# A minibinder against a 4Fe-4S ferredoxin-type domain

Our starting design was a 69-residue minibinder that lay against its target, a 4Fe-4S ferredoxin-type domain-containing protein, with one strand and two helices.

Target sequence: MIRAMNLRLVYRPEHVKKPILAEVVLRKKVRLNILDAKVNGQKGELIVSVPLDGEQLKDLIKAFEAEGVAVETLPRIVEIDREKCTSCGACISPCPVSALAFDPSYNLQLDESRCVGCRVCVDACPLRAIKMA

Starting binder sequence: SYNLTITLTGDGGELMAVEILAVMVVKAREEGDPDFDVDLARQAAEQFLQSDDEDVRKLAQRILDILSS

Predicted starting complex, target first:
């Protein structure tokens, strides 16, 4: 079972008018979900999810970079260091997809199906109890 | 489910729109999605064939070729 990996793709103005996304997807036959897309004639930023890891993921990243698109890996899953977590709740409201909540025992839980790996919770935790996995 | 946010404006917007269609078609083909509406995707690609942008027209034709295979 391969976890989906989230990637941030950043287009420079000279690349926005080229069919880079489609050419890469068509050539590699990759199943790609678009989670967010902000594109105009001056810039582009996409957040996408792919069911790839290891060498297949590296190969996909290289294909985008070869076209001049900057790629940032956004791991979907964060890890909670329960030794450091004090259940303060600081990470809950900043999460843009509401993937973090307390269970009935007041333990912080991650809904993996909602997490997009944006790192907001990592920065929000005052005790640095959340890390990218 | 979460909200998909797509903001496409300016000269790059039409090209990205047809690129998104290509992504959806590839995904549906690789997953074998029986609920994917091939006729709707074909109609959308055919509309892109009317574009003034050569890259849009070329990509639309590639989508149509995929849908016919």
């Amino acid at each position: 079972m391969i976890r989906a990996m989230n990637l941030r793709l950043v287009y420079r103005p000279e690349h926005v008018k080229k069919p880079i996304l489609a050419e890469v997807v068509l050539r590699k036959k990759v199943r790609l979900n678009i989670l967010d897309a902000k594109v105009n004639g001056q810039k582009g930023e996409l957040i996408v999810s792919v069911p790839l890891d290891g060498e297949q993921l590296k190969d996909l990243i290289k294909a985008f970079e070869a076209e001049g698109v900057a790629v940032e890996t956004l791991p979907r899953i964060v890890e909670i260091d329960r030794e450091k977590c004090t259940s303060c709740g600081a990470c809950i409201s900043p999460c843009p997809v509401s993937a973090l909540a307390f269970d009935p025992s007041y333990n912080l839980q991650l809904d993996e199906s909602r997490c997009v790996g944006c790192r907001v919770c990592v920065d929000a935790c005052p005790l640095r109890a959340i890390k990218m996995a | 489910s979460y909200n998909l946010t797509i903001t496409l404006t300016g000269d790059g917007g039409e090209l990205m729109a047809v690129e998104i269609l290509a992504v959806m078609v590839v995904k549906a083909r690789e997953e074998g999605d029986p609920d994917f509406d091939v006729d709707l995707a074909r109609q959308a690609a055919e509309q892109f064939l009317q574009s003034d942008d050569e890259d849009v027209r070329k990509l639309a034709q590639r989508i149509l070729d995929i849908l016919s295979s």

All the structures and binding outcomes here came from computation, not measurement.

The binder's first strand paired, backbone to backbone, with the target strand carrying Ala37 and Val39. Its first helix ran across a largely hydrophobic patch that included target Leu21, Val25, Leu32 and Ile34, while its third helix reached target Ala22, Glu23 and Leu26. Each step changed one or two binder residues in the working design, meaning the best design up to that point.

## The third helix

In step 1, with L59Q+R62W, the binder was predicted to grip the target far worse. Binder Leu59 had rested on target Ala22, while binder Arg62 had formed a salt bridge with Glu23 and leaned on Leu26. The variant could not be placed reliably, so its contacts were unknown. Either the new polar group or the bulky, uncharged ring could have been responsible.

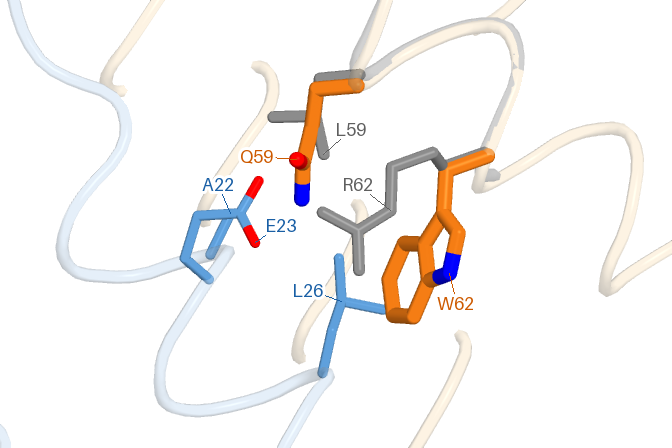
L59Q+R62W laid onto the earlier pose, with old side chains in gray, new ones in orange, and target Ala22, Glu23 and Leu26 in blue. The close-ups each come from a single predicted structure, whose polar contacts are dashed; some don't hold up in repeat predictions, and the text doesn't count them.

For step 2, there was reason to expect that R62L alone made binding much weaker. Again no trustworthy pose emerged. Leucine could offer target Leu26 a hydrophobic partner but could not pair with Glu23, which suggested that arginine's charge or reach mattered.

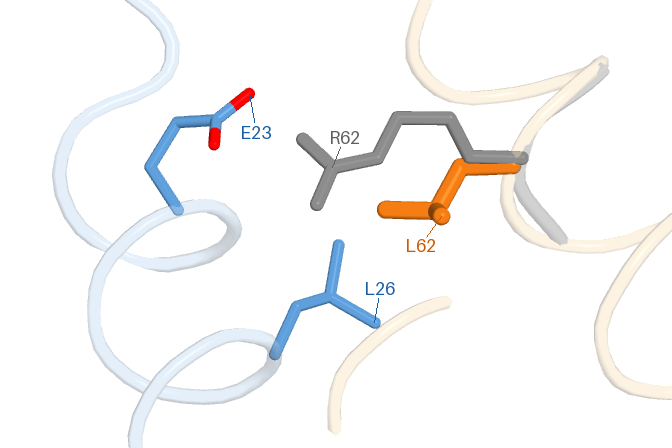
R62L laid onto the earlier pose, with target Glu23 and Leu26.

## The paired strand

Compared with the working design, the binder carrying L8H in step 3 showed a large loss of predicted affinity. Binder Leu8 had sat against target Val39. The variant's position was uncertain, but a polar ring was plausibly a poor partner for that hydrocarbon side chain.

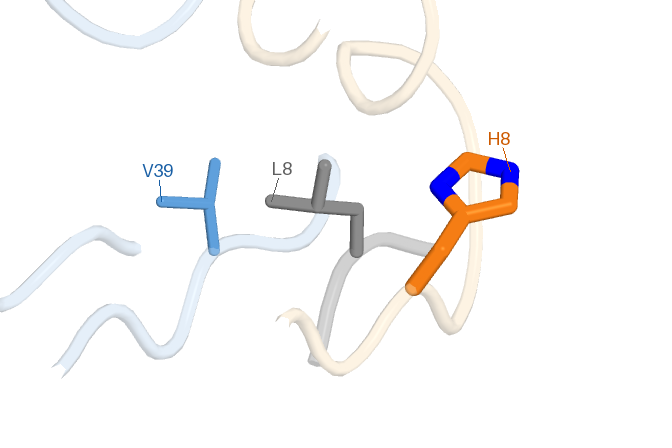
L8H laid onto the earlier pose, with target Val39.

With T5N in step 4, the modelled binder gripped the target better, and it became the working design. Binder Asn5 kept threonine's backbone hydrogen bond to target Ala37, and binder Tyr2 gained a contact with target Asn33. Since the bonding at position 5 was unchanged, the benefit may have been indirect.

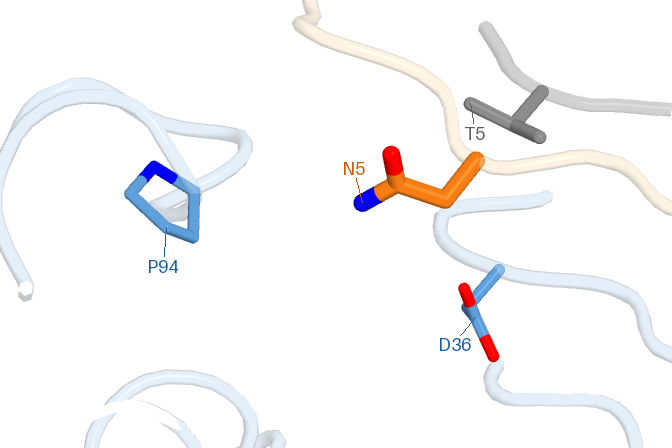
T5N, with target Asp36 and Pro94.

## The face of the first helix

At step 5, we could expect A22S to make binding much weaker. Binder Ala22 had only grazed the target's own Ala22, and the serine variant had no dependable pose. So light a contact hardly explained the drop, though a hydroxyl may have been unwelcome in nonpolar surroundings, and serine favors helices less than alanine does.

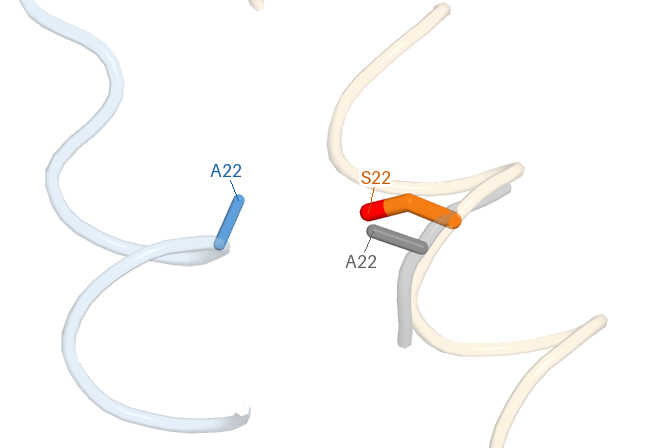
A22S in the binder, with the target's Ala22.

Against the working design, M16F+V23A in step 6 brought a steep loss of computed affinity. Binder Met16 had nestled against target Tyr11, Val39 and Leu46, and binder Val23 against Leu21, Val25, Leu32 and Ile34. The variant could not be positioned with confidence. A rigid ring might have crowded one site, or alanine underfilled the other.

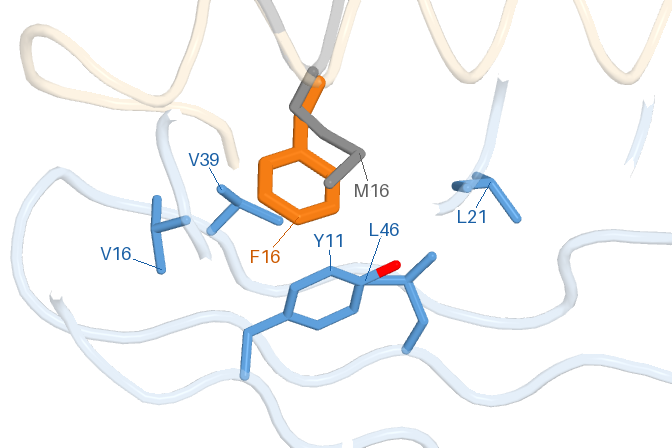
M16F, with target Tyr11, Val16, Leu21, Val39 and Leu46.

With E31R in step 7, the predicted grip was far worse, and the pose was unresolved. Binder Glu31 had lain against target Arg31, with a salt bridge between them in the starting design. Reversing the charge probably brought two positive groups together.

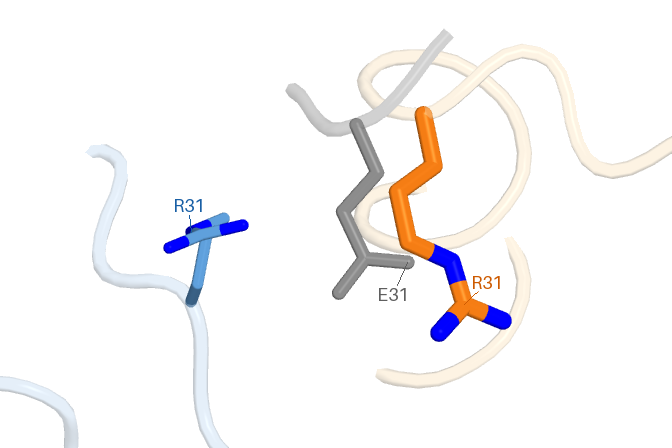
E31R in the binder, with the target's Arg31.

## The strand and its flanking loops

In step 8, Y2V+T9L was expected to make binding weaker, and no reliable placement was found. Binder Tyr2 had touched target Asn33, Leu35 and Val97, a span that valine might struggle to cover. Binder Thr9 had bonded to target Val39 through its backbone, which leucine could also do in principle, but the two effects were not separated.

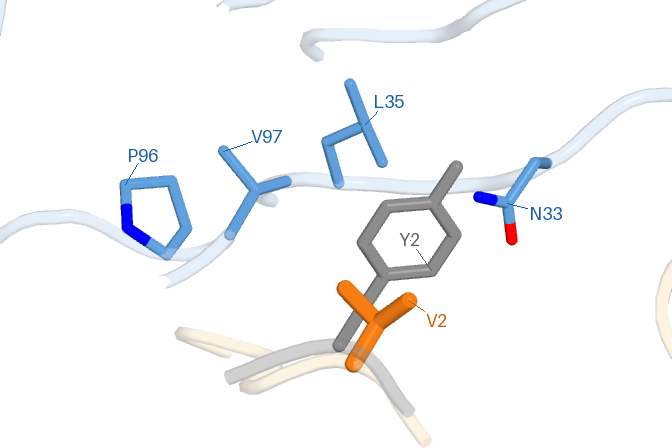
Y2V, with target Asn33, Leu35, Pro96 and Val97.

Relative to the working design, the binder carrying N5R+M16V in step 9 lost a great deal of predicted affinity. Its pose was uncertain, so we could not tell whether Arg5 preserved the backbone bond to target Ala37. At binder position 16, short, branched valine may have failed to reach target Tyr11, Val39 and Leu46 as methionine had, though either replacement could have done the damage.

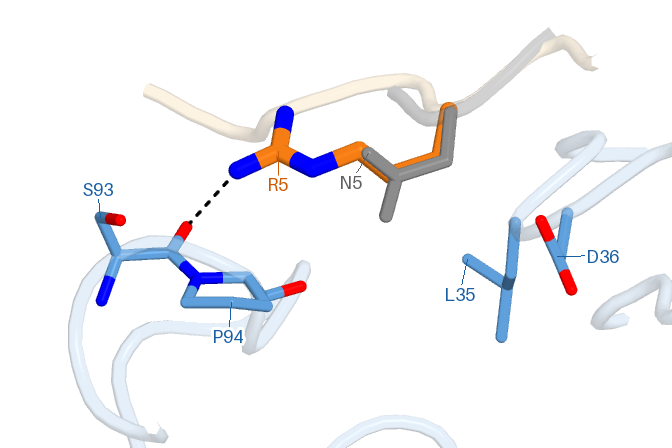
N5R, with target Leu35, Asp36, Ser93 and Pro94.

With D11E+D55Y in step 10, the binder was computed to grip better, and both replacements were carried forward. Binder Glu11 kept the contact and salt bridge with target Lys17 and added a backbone hydrogen bond to Gly41. In the third helix, Asp55 had merely brushed target Lys17 and Pro19, whereas Tyr55 settled against Pro19, as aromatic rings often do with proline.

Meanwhile, binder Tyr2 and Leu4 lost touch with target Leu35, and binder Val26 with target Lys29. The gains apparently outweighed these losses, but neither replacement could be credited alone.

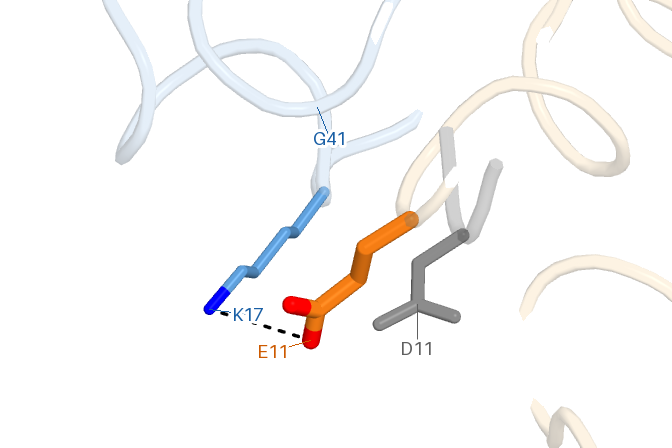
D11E, with target Lys17 and Gly41.

## The hydrophobic patch and its borders

In step 11, there were grounds to expect that V23I made binding much weaker. Binder Ile23 still met target Leu21 and Val25 but lost valine's contacts with Leu32 and Ile34. Binder Val26 also parted from target Val25, and binder Glu30 from target Arg31. One extra carbon seemed enough to unseat this stretch of helix.

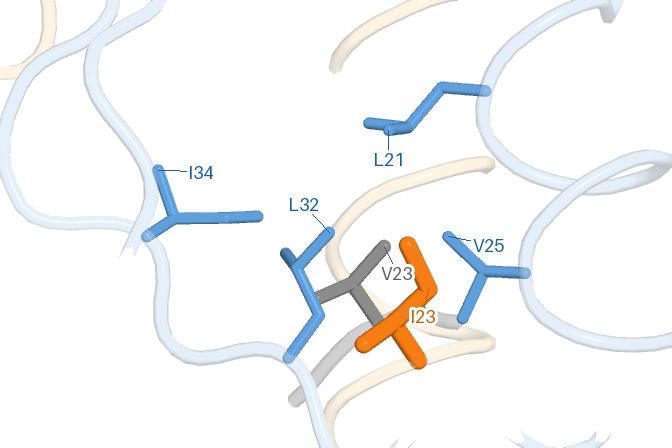
V23I, with target Leu21, Val25, Leu32 and Ile34.

Beside the working design, the E19V binder of step 12 showed a large predicted loss of affinity, with no credible pose. Binder Glu19 had lain along target Pro19, Leu21 and Ala22 and hydrogen-bonded to the backbone of Ile20, Leu21 and Ala22. Backbone NH groups at the start of a helix need acceptors, and valine's side chain had none to offer.

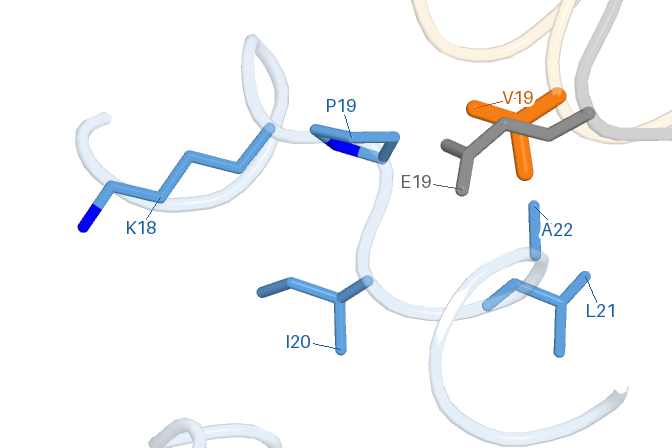
E19V, with target Lys18, Pro19, Ile20, Leu21 and Ala22.

With S1D+L8F in step 13, the expected grip was far worse, and the binder's placement was doubtful. Binder Ser1 had only skimmed target Pro96 and Val97, while Leu8 had rested on Val39. Together with the histidine result, this hinted that rings fitted poorly at position 8, although the new aspartate could not be excluded as the cause.

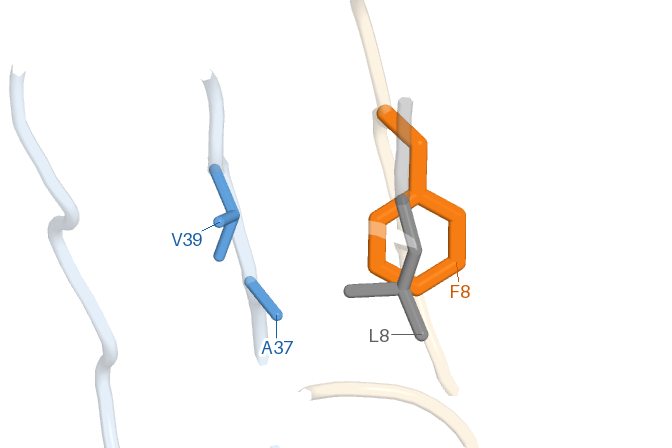
L8F, with target Ala37 and Val39.

For step 14, the prediction was that A22L made binding stronger, and it joined the working design. Where alanine had scarcely reached the target, binder Leu22 pressed against target Ala22 and Leu26. Binder Val26 gave up its contacts with target Val25 and Leu26, but leucine appeared to cover this hydrophobic surface to better effect.

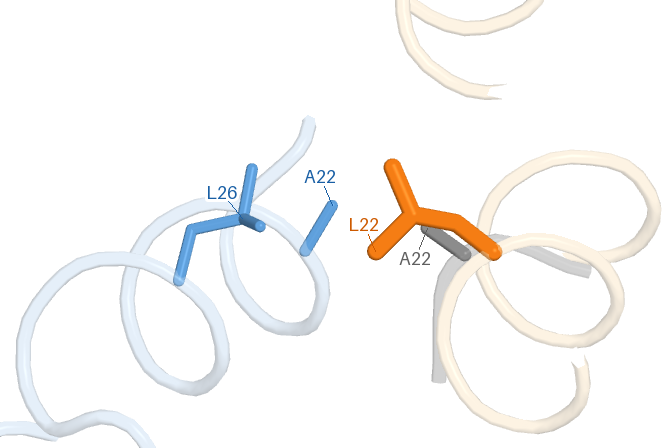
A22L in the binder, with the target's Ala22 and Leu26.

Compared with the working design, M16Q in step 15 caused a sharp fall in modelled affinity and left the pose undetermined. Glutamine is about as long as methionine, but its amide was probably ill suited to target Tyr11, Val39 and Leu46. Length alone did not seem sufficient there.

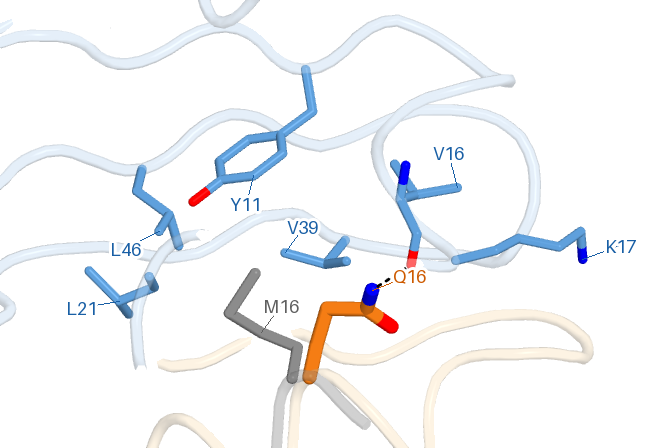
M16Q, with target Tyr11, Val16, Lys17, Leu21, Val39 and Leu46.

With L22F+E30D in step 16, the binder was predicted to hold the target far less well. Yet binder Phe22 still touched target Ala22 and Leu26, and binder Asp30 still touched target Arg31. These unchanged partners did not explain the loss, and neither replacement was tested separately.

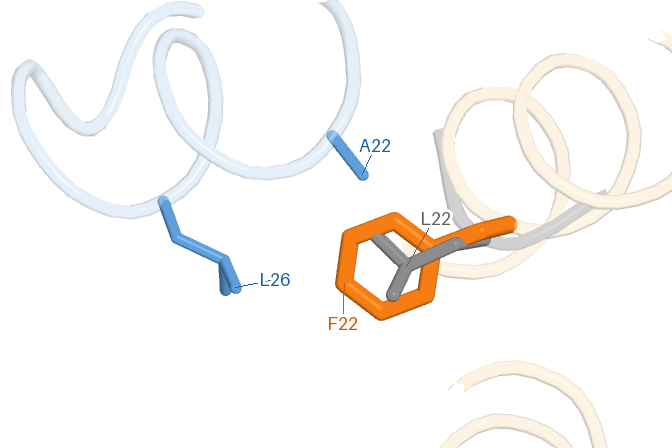
L22F in the binder, with the target's Ala22 and Leu26.

## The N-terminal loop and strand

In step 17, there was reason to expect that L4P made binding stronger, so it entered the working design. Binder Leu4 had been only in glancing contact with target Ile34 and Leu35, and Pro4 had no consistent partner on the target. Contacts did not account for the gain, although proline may have stiffened the loop leading into the strand.

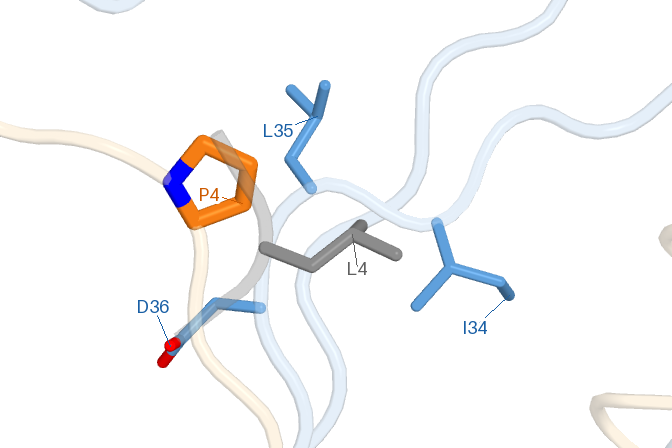
L4P, with target Ile34, Leu35 and Asp36.

Against the working design, the binder carrying I6L in step 18 showed essentially no change in predicted affinity, and isoleucine stayed. Binder Ile6 had sat against target Ala37, whereas leucine just brushed Ala37 and Ile34. Binder Thr7 gained a contact with target Lys38, perhaps offsetting the looser fit.

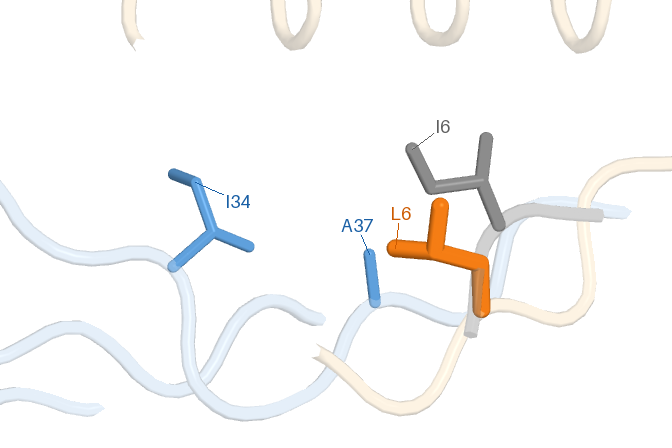
I6L, with target Ile34 and Ala37.

## The start of the target helix

With E19Q in step 19, the computed grip was about the same, and glutamate was retained. Binder Gln19 reproduced both the contacts with target Pro19, Leu21 and Ala22 and the hydrogen bonds to the backbone of Ile20, Leu21 and Ala22. Set beside the valine result, this suggested that the site needed an acceptor with enough reach, whether charged or not.

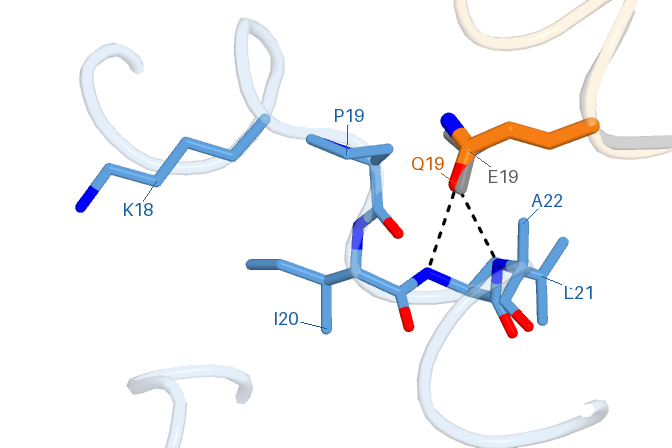
E19Q with the old binder laid onto the new pose, showing target Lys18, Pro19, Ile20, Leu21 and Ala22.

## The whole interface

The best design overall carried L4P+T5N+D11E+A22L+D55Y. It was predicted to bind far better than the starting design, and its interface was modelled with confidence.

Final binder sequence: SYNPNITLTGEGGELMAVEILLVMVVKAREEGDPDFDVDLARQAAEQFLQSDDEYVRKLAQRILDILSS

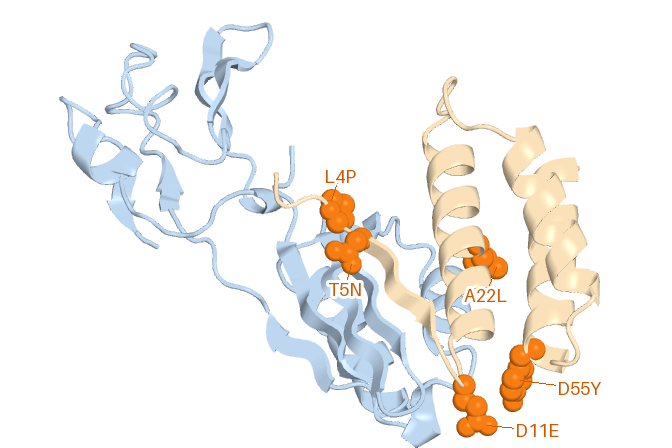
The final complex, with the target in pale blue, the binder in pale orange, and side chains that differ from the start as orange spheres.

So what did this target want? The predictions favored a strand whose backbone, at binder positions 5, 7 and 9, paired with target Ala37 and Val39, with Ile6 or Leu6 alongside. They favored closely fitted hydrophobic side chains: binder Leu8 on target Val39, Met16 against Tyr11, Val39 and Leu46, Leu22 over Ala22 and Leu26, and Val23 among Leu21, Val25, Leu32 and Ile34. At binder position 19, glutamate or glutamine served to cap the target helix.

Around that core, the predictions favored acidic binder residues at 11 and 31, facing target Lys17 and Arg31, and arginine at 62, although its salt bridge to target Glu23 was absent from the final model. Binder Tyr55 on target Pro19 helped as part of a pair with Glu11, while Pro4 and Asn5 helped for less obvious reasons.

The changes to avoid, by these predictions, were polar side chains at binder positions 8, 16 and 22, extra bulk at 23, valine at 19, a positive charge at 31, and leucine at 62. Phenylalanine at 8, 16 or 22 also deserved caution, though each was tried only alongside another replacement.